# Nanobody design against a DUF2203 family protein

The target was a DUF2203 family protein from Chloroflexota.

Target sequence: MERRQFTLDEANALVPWLEETFQRLANMRREQTDAQSRLDELLEHRGSNGSSSSNETMQQAQGNVDRLARLMEEGFQDILAEGIIVRDVATGLVDFPSQREGREVFLCWIRGEEPIDFWHETNRGFAHRQPL

Starting nanobody, numbered sequentially along the chain: QVQLQESGGGLVQAGGSLRLSCAKSGRGYVILRMGWFRQAPGKEREFVAAINLYELSTNYADSVKGRFTILRDKGMNTAYLQMNSLEPEDTAVYYCAAKDLMRGRTGDYQFWGQGTQVTVSS

Co-folded model of the target and the binder:
């Protein structure tokens, strides 16, 4: 396994970016929920009148849903590309692989914390994190 | 809008192997995890295996560790369950399940297939 190992300073440097990224994901989720509701309404009330305007409206609604899904996936993949492990997108919980006393551990961060103050063993999670 | 279709079930002798496939289709969701569950007659549905489609981490029920392997294709549209060293106790309907990236409920799977029968004869 050859994953990136973070120092505390490297991980802390990414916290502002993680805050912004998770906020953007939350905003896009709200927007996609609205777009999905609009699409559902259009599909439920679709008549067989053959209007090309009605078909174009449904295509646009579907396109909005698809575009937002793609954008959310890209934001998620940007986090993964840094070598950060995402545990829960909705709450903004991540782990940074790091080294402690010659072994791998996870520096633990959840949205709203600054600076990173906690770690846990690789076989443990948020509930068992310990102060640095 | 996500649909899951299982295939690959059937009858096999004890000690044999089967490979299940689950194809997902549909638009508008980002699927984080795909998994397999099973339900034997008269029993509750139980977890078998799951894979995170992006990080590729896997989880297995203790009863199948070392015998079953979950995999996915590069396009993230199909999950496979390779079942080796099958035992009569593995007889069940196997269900594919998928979890949306953005749903907040931990552990919940939002999309389910219809199931495929696996029967292991002694």

All structures and binding outcomes here were computed predictions, and none was measured experimentally.

Trial 1. Tyr54Leu + Arg103Ile changed two loops of the starting nanobody. In CDR2, Tyr54 had hydrogen-bonded to target Glu73 and rested against Glu73, Phe76 and Gln77; in CDR3, Arg103 had sat near the like-charged target Arg29. The predicted effect was strongly negative. The binder could no longer be placed reliably, and neither swap could be blamed individually.

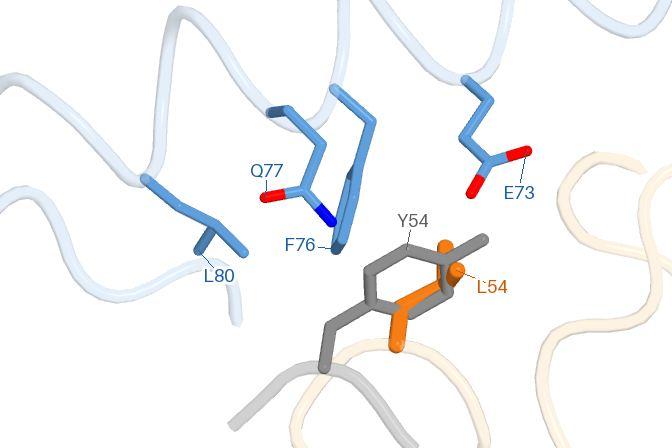
Tyr54Leu beside target Glu73, Phe76, Gln77 and Leu80, with the old side chain gray, the new one orange and target residues blue. Throughout, dashed lines are the polar contacts of just the one model drawn; the description keeps to bonds found in a majority of the models.

Trial 2. Leu101Tyr altered a CDR3 residue that had nestled against target Phe76 and Val89. Its predicted effect was large and negative, leaving the binding position uncertain. A bulkier ring with a polar tip probably suited this hydrophobic patch poorly.

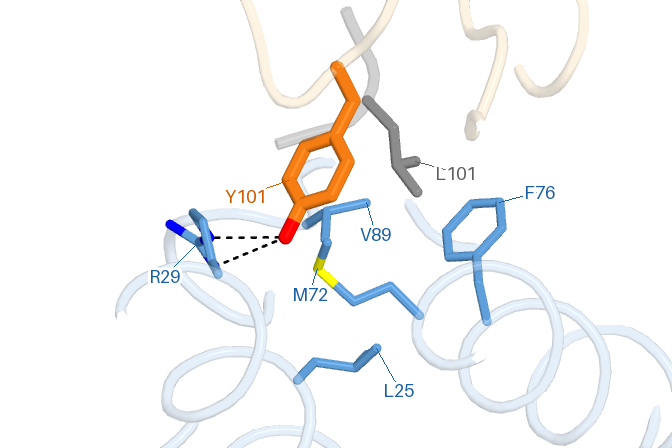
Leu101Tyr among target Met72, Phe76 and Val89.

Trial 3. Glu55Ile + Leu101Ile replaced CDR2's contact with target Leu80 and CDR3's contact with target Phe76 and Val89. Together they had a strongly negative predicted effect, and no dependable complex emerged. Isoleucine branches close to the backbone, which might have mattered at either site.

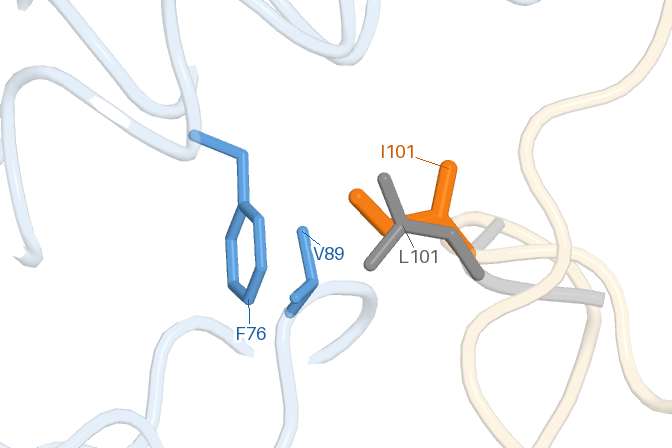
Leu101Ile next to target Phe76 and Val89.

Trial 4. Gly28Gln added a side chain in CDR1, where glycine's backbone had hydrogen-bonded to target Gln32. The predicted effect was negative. Gln28 kept that bond and reached target Val65, but binder Arg27 lost contact with target Gln62. The long side chain may have crowded the loop.

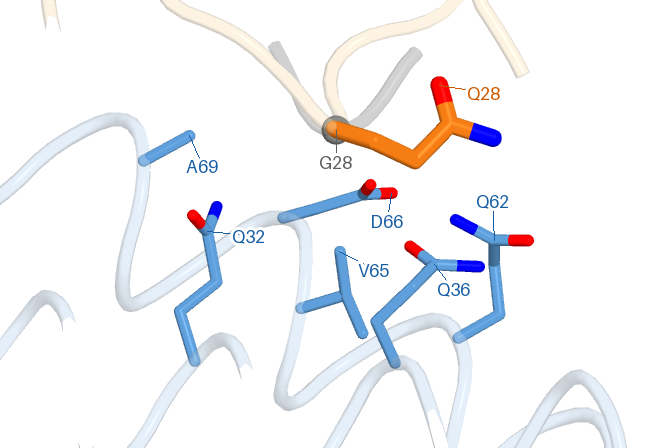
Gly28Gln near target Gln32, Gln62 and Val65.

Trial 5. Leu32Phe enlarged a CDR1 residue lying against target Phe76. This swap had a negative predicted effect. The new ring still met Phe76, and binder Arg103 moved away from the like charge of target Arg29. These contacts did not explain the decline.

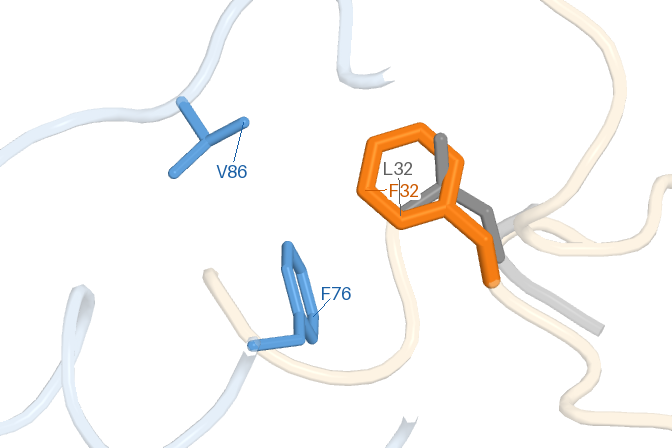
Leu32Phe with target Phe76 and Val86.

Trial 6. Tyr54Gln put a flexible amide in place of the ring that had touched target Glu73, Phe76 and Gln77. The predicted effect was sharply negative, with no trustworthy placement. Glutamine can donate hydrogen bonds, so the missing feature was probably the broad aromatic surface.

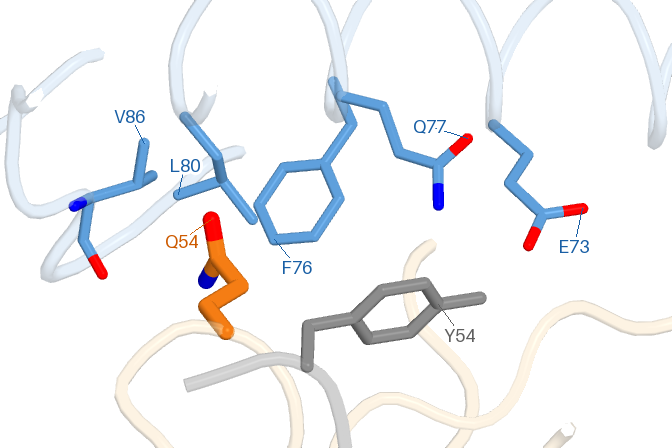
Tyr54Gln laid onto the earlier design's pose, near target Glu73, Phe76 and Gln77.

Trial 7. Arg27Asn + Gly28Tyr changed adjacent CDR1 positions. Arg27 had leaned on target Gln62 and formed a salt bridge with Asp66, while Gly28 had bonded to target Gln32 through its backbone. The pair's predicted effect was strongly negative. Tyr28 retained the bond and met target Val65, but Asn27 only grazed Gln62 and Asp66. Lost charge, added bulk or both could have been responsible.

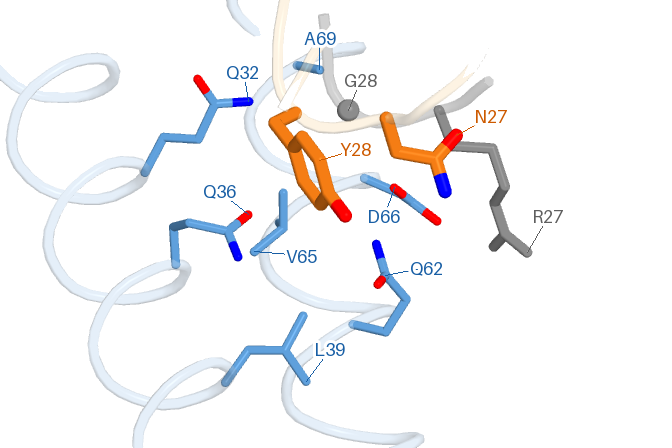
Arg27Asn + Gly28Tyr facing target Gln32, Gln62, Val65 and Asp66.

Trial 8. Arg27Leu changed only the residue touching target Gln62 and Asp66. On its own, it had a negative predicted effect. Leucine still touched Asp66 but could not form the salt bridge, suggesting that a positive charge suited this acidic spot better.

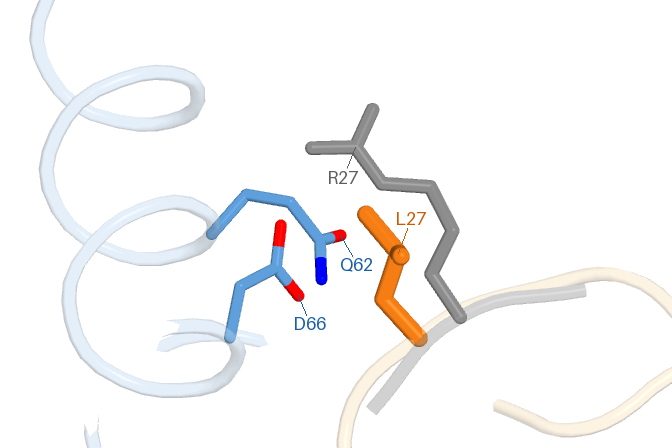
Arg27Leu opposite target Gln62 and Asp66.

Trial 9. Glu55Phe introduced an aromatic ring where glutamate had rested on target Leu80. The predicted effect was heavily negative, and the model found no convincing arrangement. Despite the hydrophobic neighbor, this position apparently needed glutamate's polarity or flexibility.

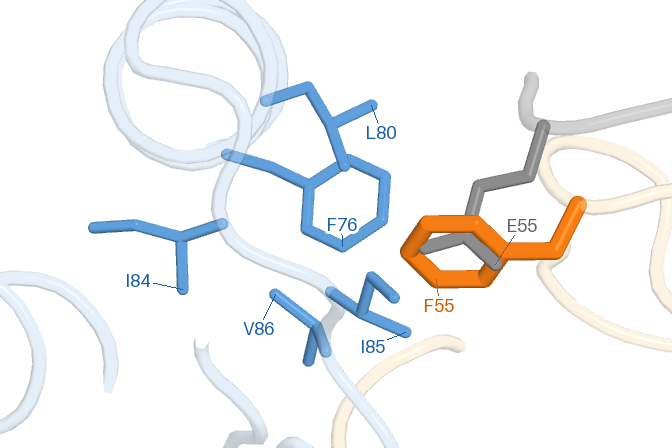
Glu55Phe near target Leu80, Ile85 and Val86.

Trial 10. Gly28Arg placed a long, charged side chain at the backbone link to target Gln32. The predicted effect came out negative. Arg28 kept the link and touched target Val65, while binder Tyr29 gained contact with target Arg29 and binder Asp100 formed a salt bridge to it. However, binder Arg27 lost both Gln62 and Asp66, again suggesting that bulk at position 28 disturbed the loop.

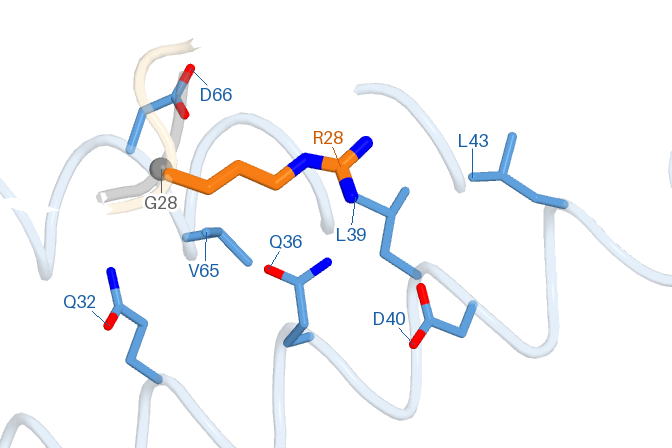
Gly28Arg near target Gln32, Val65 and Asp66.

Trial 11. Glu55Ile, this time alone, replaced the glutamate beside target Leu80. A large negative predicted effect followed, with no reliable binding position. This swap could therefore have accounted for trial 3, leaving Leu101Ile unresolved. Both hydrophobic replacements pointed to a need for a polar group here.

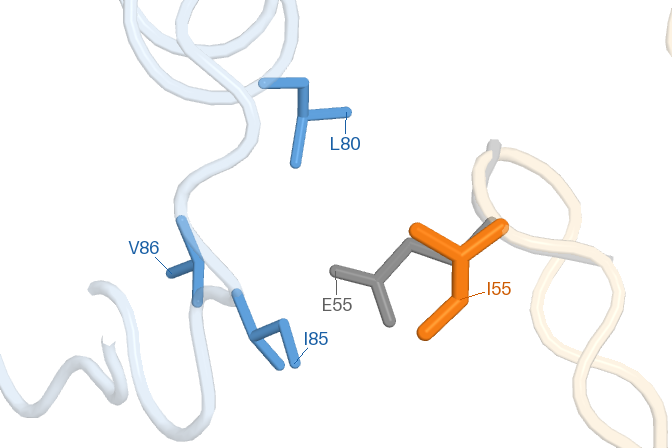
Glu55Ile beside target Leu80, Ile85 and Val86.

Trial 12. Tyr54Ser shrank the residue spanning target Glu73, Phe76 and Gln77. Its predicted effect was strongly negative, and the complex became uncertain. Serine retained a hydroxyl but presumably lacked the ring's reach and surface.

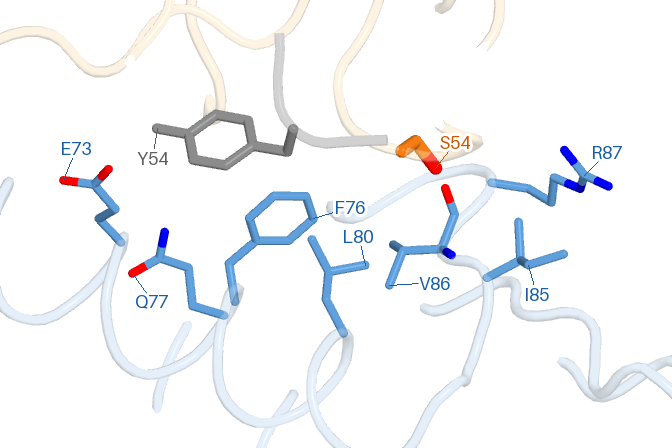
Tyr54Ser laid onto the earlier design's pose, near target Glu73, Phe76 and Gln77.

Trial 13. Gly28Ser + Gly104Ser replaced the CDR1 glycine bonded to target Gln32 and a CDR3 glycine with no consistent target contact. The predicted effect was positive, and this design became the current lead. Ser28 kept the backbone bond and added hydrogen bonds to target Gln62 and Asp66; Ser104 bonded to target Asp88. Binder Asp100 gained a salt bridge to target Arg29, although Arg27 lost its Gln62 contact and Asp66 salt bridge, and binder Met102 left target Leu25. Small hydroxyl groups plausibly suited these polar surroundings, but the credit could not be divided.

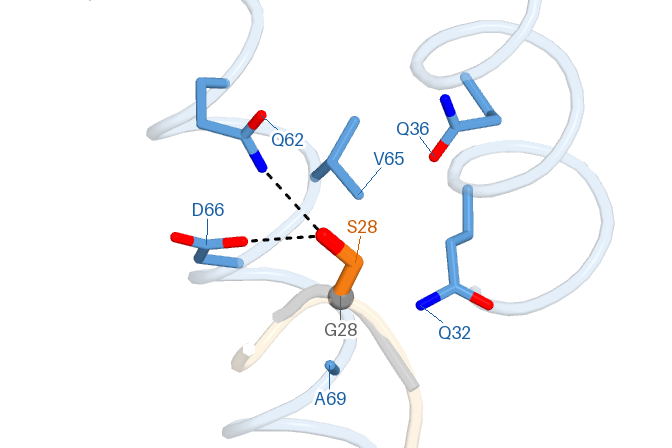
Gly28Ser among target Gln32, Gln62 and Asp66.

Trial 14. Tyr29Leu changed a CDR1 residue that had only brushed target Gln32, Gln36 and Ala69. The predicted effect was about neutral, so the current lead stayed. Leucine likewise made little contact. Binder Arg27 engaged target Gln36 but approached the like-charged Arg29, while binder Ser28 lost its bond to Gln62 and Tyr54 left Leu80. The ring at position 29 seemed dispensable.

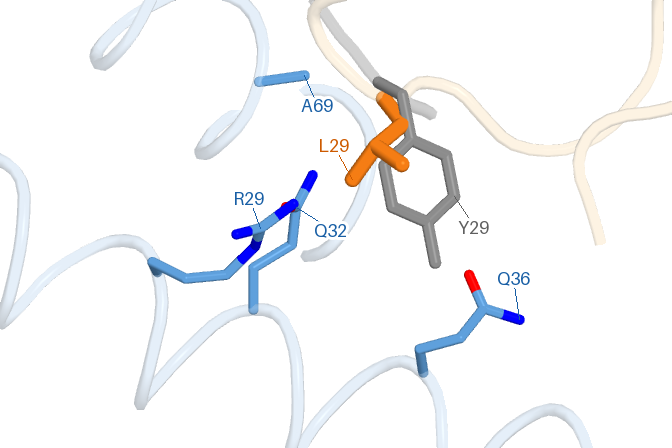
Tyr29Leu near target Arg29, Gln32 and Gln36.

Trial 15. Asp100Met + Ser104Pro replaced CDR3's salt bridge partner for target Arg29 and its hydrogen bond partner for target Asp88. The combined predicted effect was strongly negative, with no credible placement. Losing either polar group, or restricting the backbone with proline, might have been the cause.

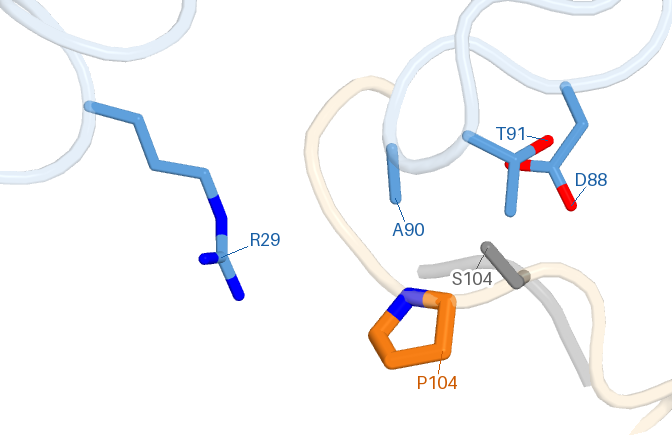
Ser104Pro near target Arg29, Asp88 and Ala90.

Trial 16. Tyr29Lys revisited the binder residue in faint contact with target Gln32, Gln36 and Ala69. Here the predicted effect was positive, and Lys29 joined the two serines in the current lead. It hydrogen-bonded to target Gln32, and the backbone of binder Met102 bonded to target Arg29. Ser28's bonds to Gln62 and Asp66 disappeared, as did Asp100's salt bridge. Lysine's flexible polar tip probably suited the glutamine better than tyrosine or leucine had.

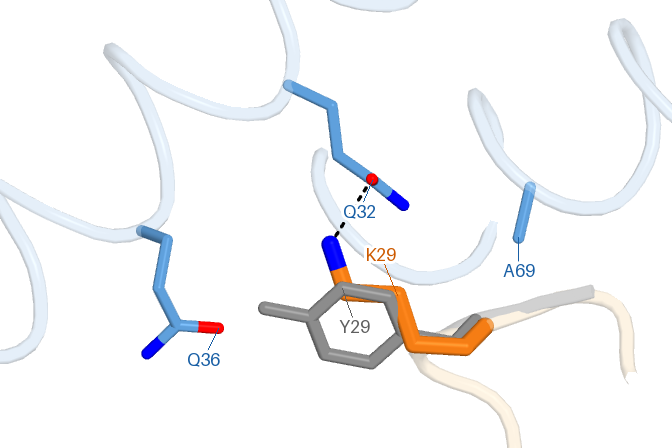
Tyr29Lys near target Gln32, Gln36 and Ala69.

Trial 17. Ser28Pro + Met102Ser altered CDR1 and CDR3. Ser28's backbone had bonded to target Gln32; Met102 had lain against target Leu25, Arg29, Met72 and Val89, with a backbone bond to Arg29. The predicted effect was large and negative, and the binder's position became unreliable. Proline lacks a backbone NH and serine offers little hydrophobic surface, so either could have contributed.

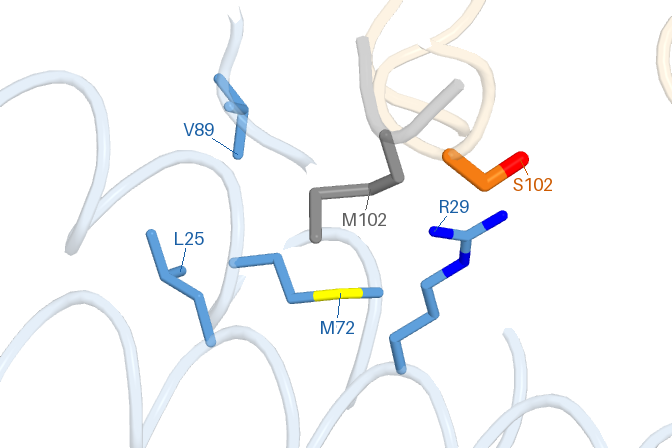
Met102Ser laid onto the earlier design's pose, among target Leu25, Arg29, Met72 and Val89.

Trial 18. Arg105Pro changed a CDR3 residue that had made no lasting target contact. It had a positive predicted effect and was carried into the current lead. Pro105 settled against target Asp88. Binder Leu32 and Glu55 regained contact with target Phe76 and Leu80, and Glu55 bonded to the backbone of target Val86. Binder Arg103 moved away from target Arg29, while the hydrogen bonds from Lys29 and Met102 were lost. Proline may have steadied the loop in a better-fitting shape.

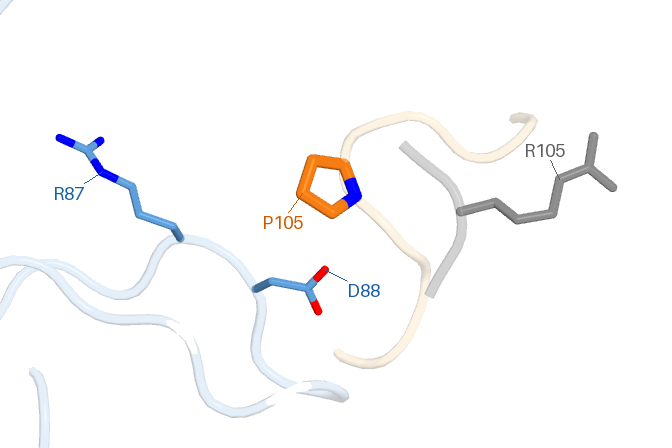
Arg105Pro beside target Arg87 and Asp88, with the old binder laid onto the new pose.

The best design overall carried Gly28Ser + Tyr29Lys + Gly104Ser + Arg105Pro. Its predicted binding was far better than that of the start, and its interface was modelled with confidence.

Final sequence: QVQLQESGGGLVQAGGSLRLSCAKSGRSKVILRMGWFRQAPGKEREFVAAINLYELSTNYADSVKGRFTILRDKGMNTAYLQMNSLEPEDTAVYYCAAKDLMRSPTGDYQFWGQGTQVTVSS

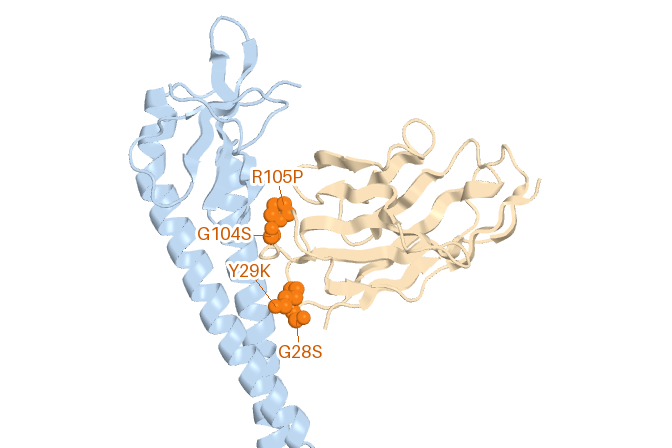
The whole final complex, with the target pale blue, the binder pale orange and side chains differing from the start shown as orange spheres.

The predictions favored preserving the binder's cover over the target's hydrophobic patch of Met72, Phe76, Leu80 and Val89. Binder Tyr54 supplied an aromatic ring and a hydrogen bond to target Glu73, while leucines at 32 and 101 fared better than larger rings. Glu55 combined contact with Leu80 and a bond to the Val86 backbone. Binder Val30 rested against target Ala69 and Glu73, and Met102 against Arg29, Val89 and Ala90, though neither was tested alone.

Around that core, the predictions favored a positive charge at binder position 27 for target Asp66, a small residue at 28 with its backbone bonded to target Gln32, and lysine at 29. Near target Asp88 they favored proline at 105, with serine at 104 supported only as part of a pair. The changes to avoid were long or bulky side chains at 28, loss of the ring at 54, hydrophobic replacements at 55 and tyrosine at 101.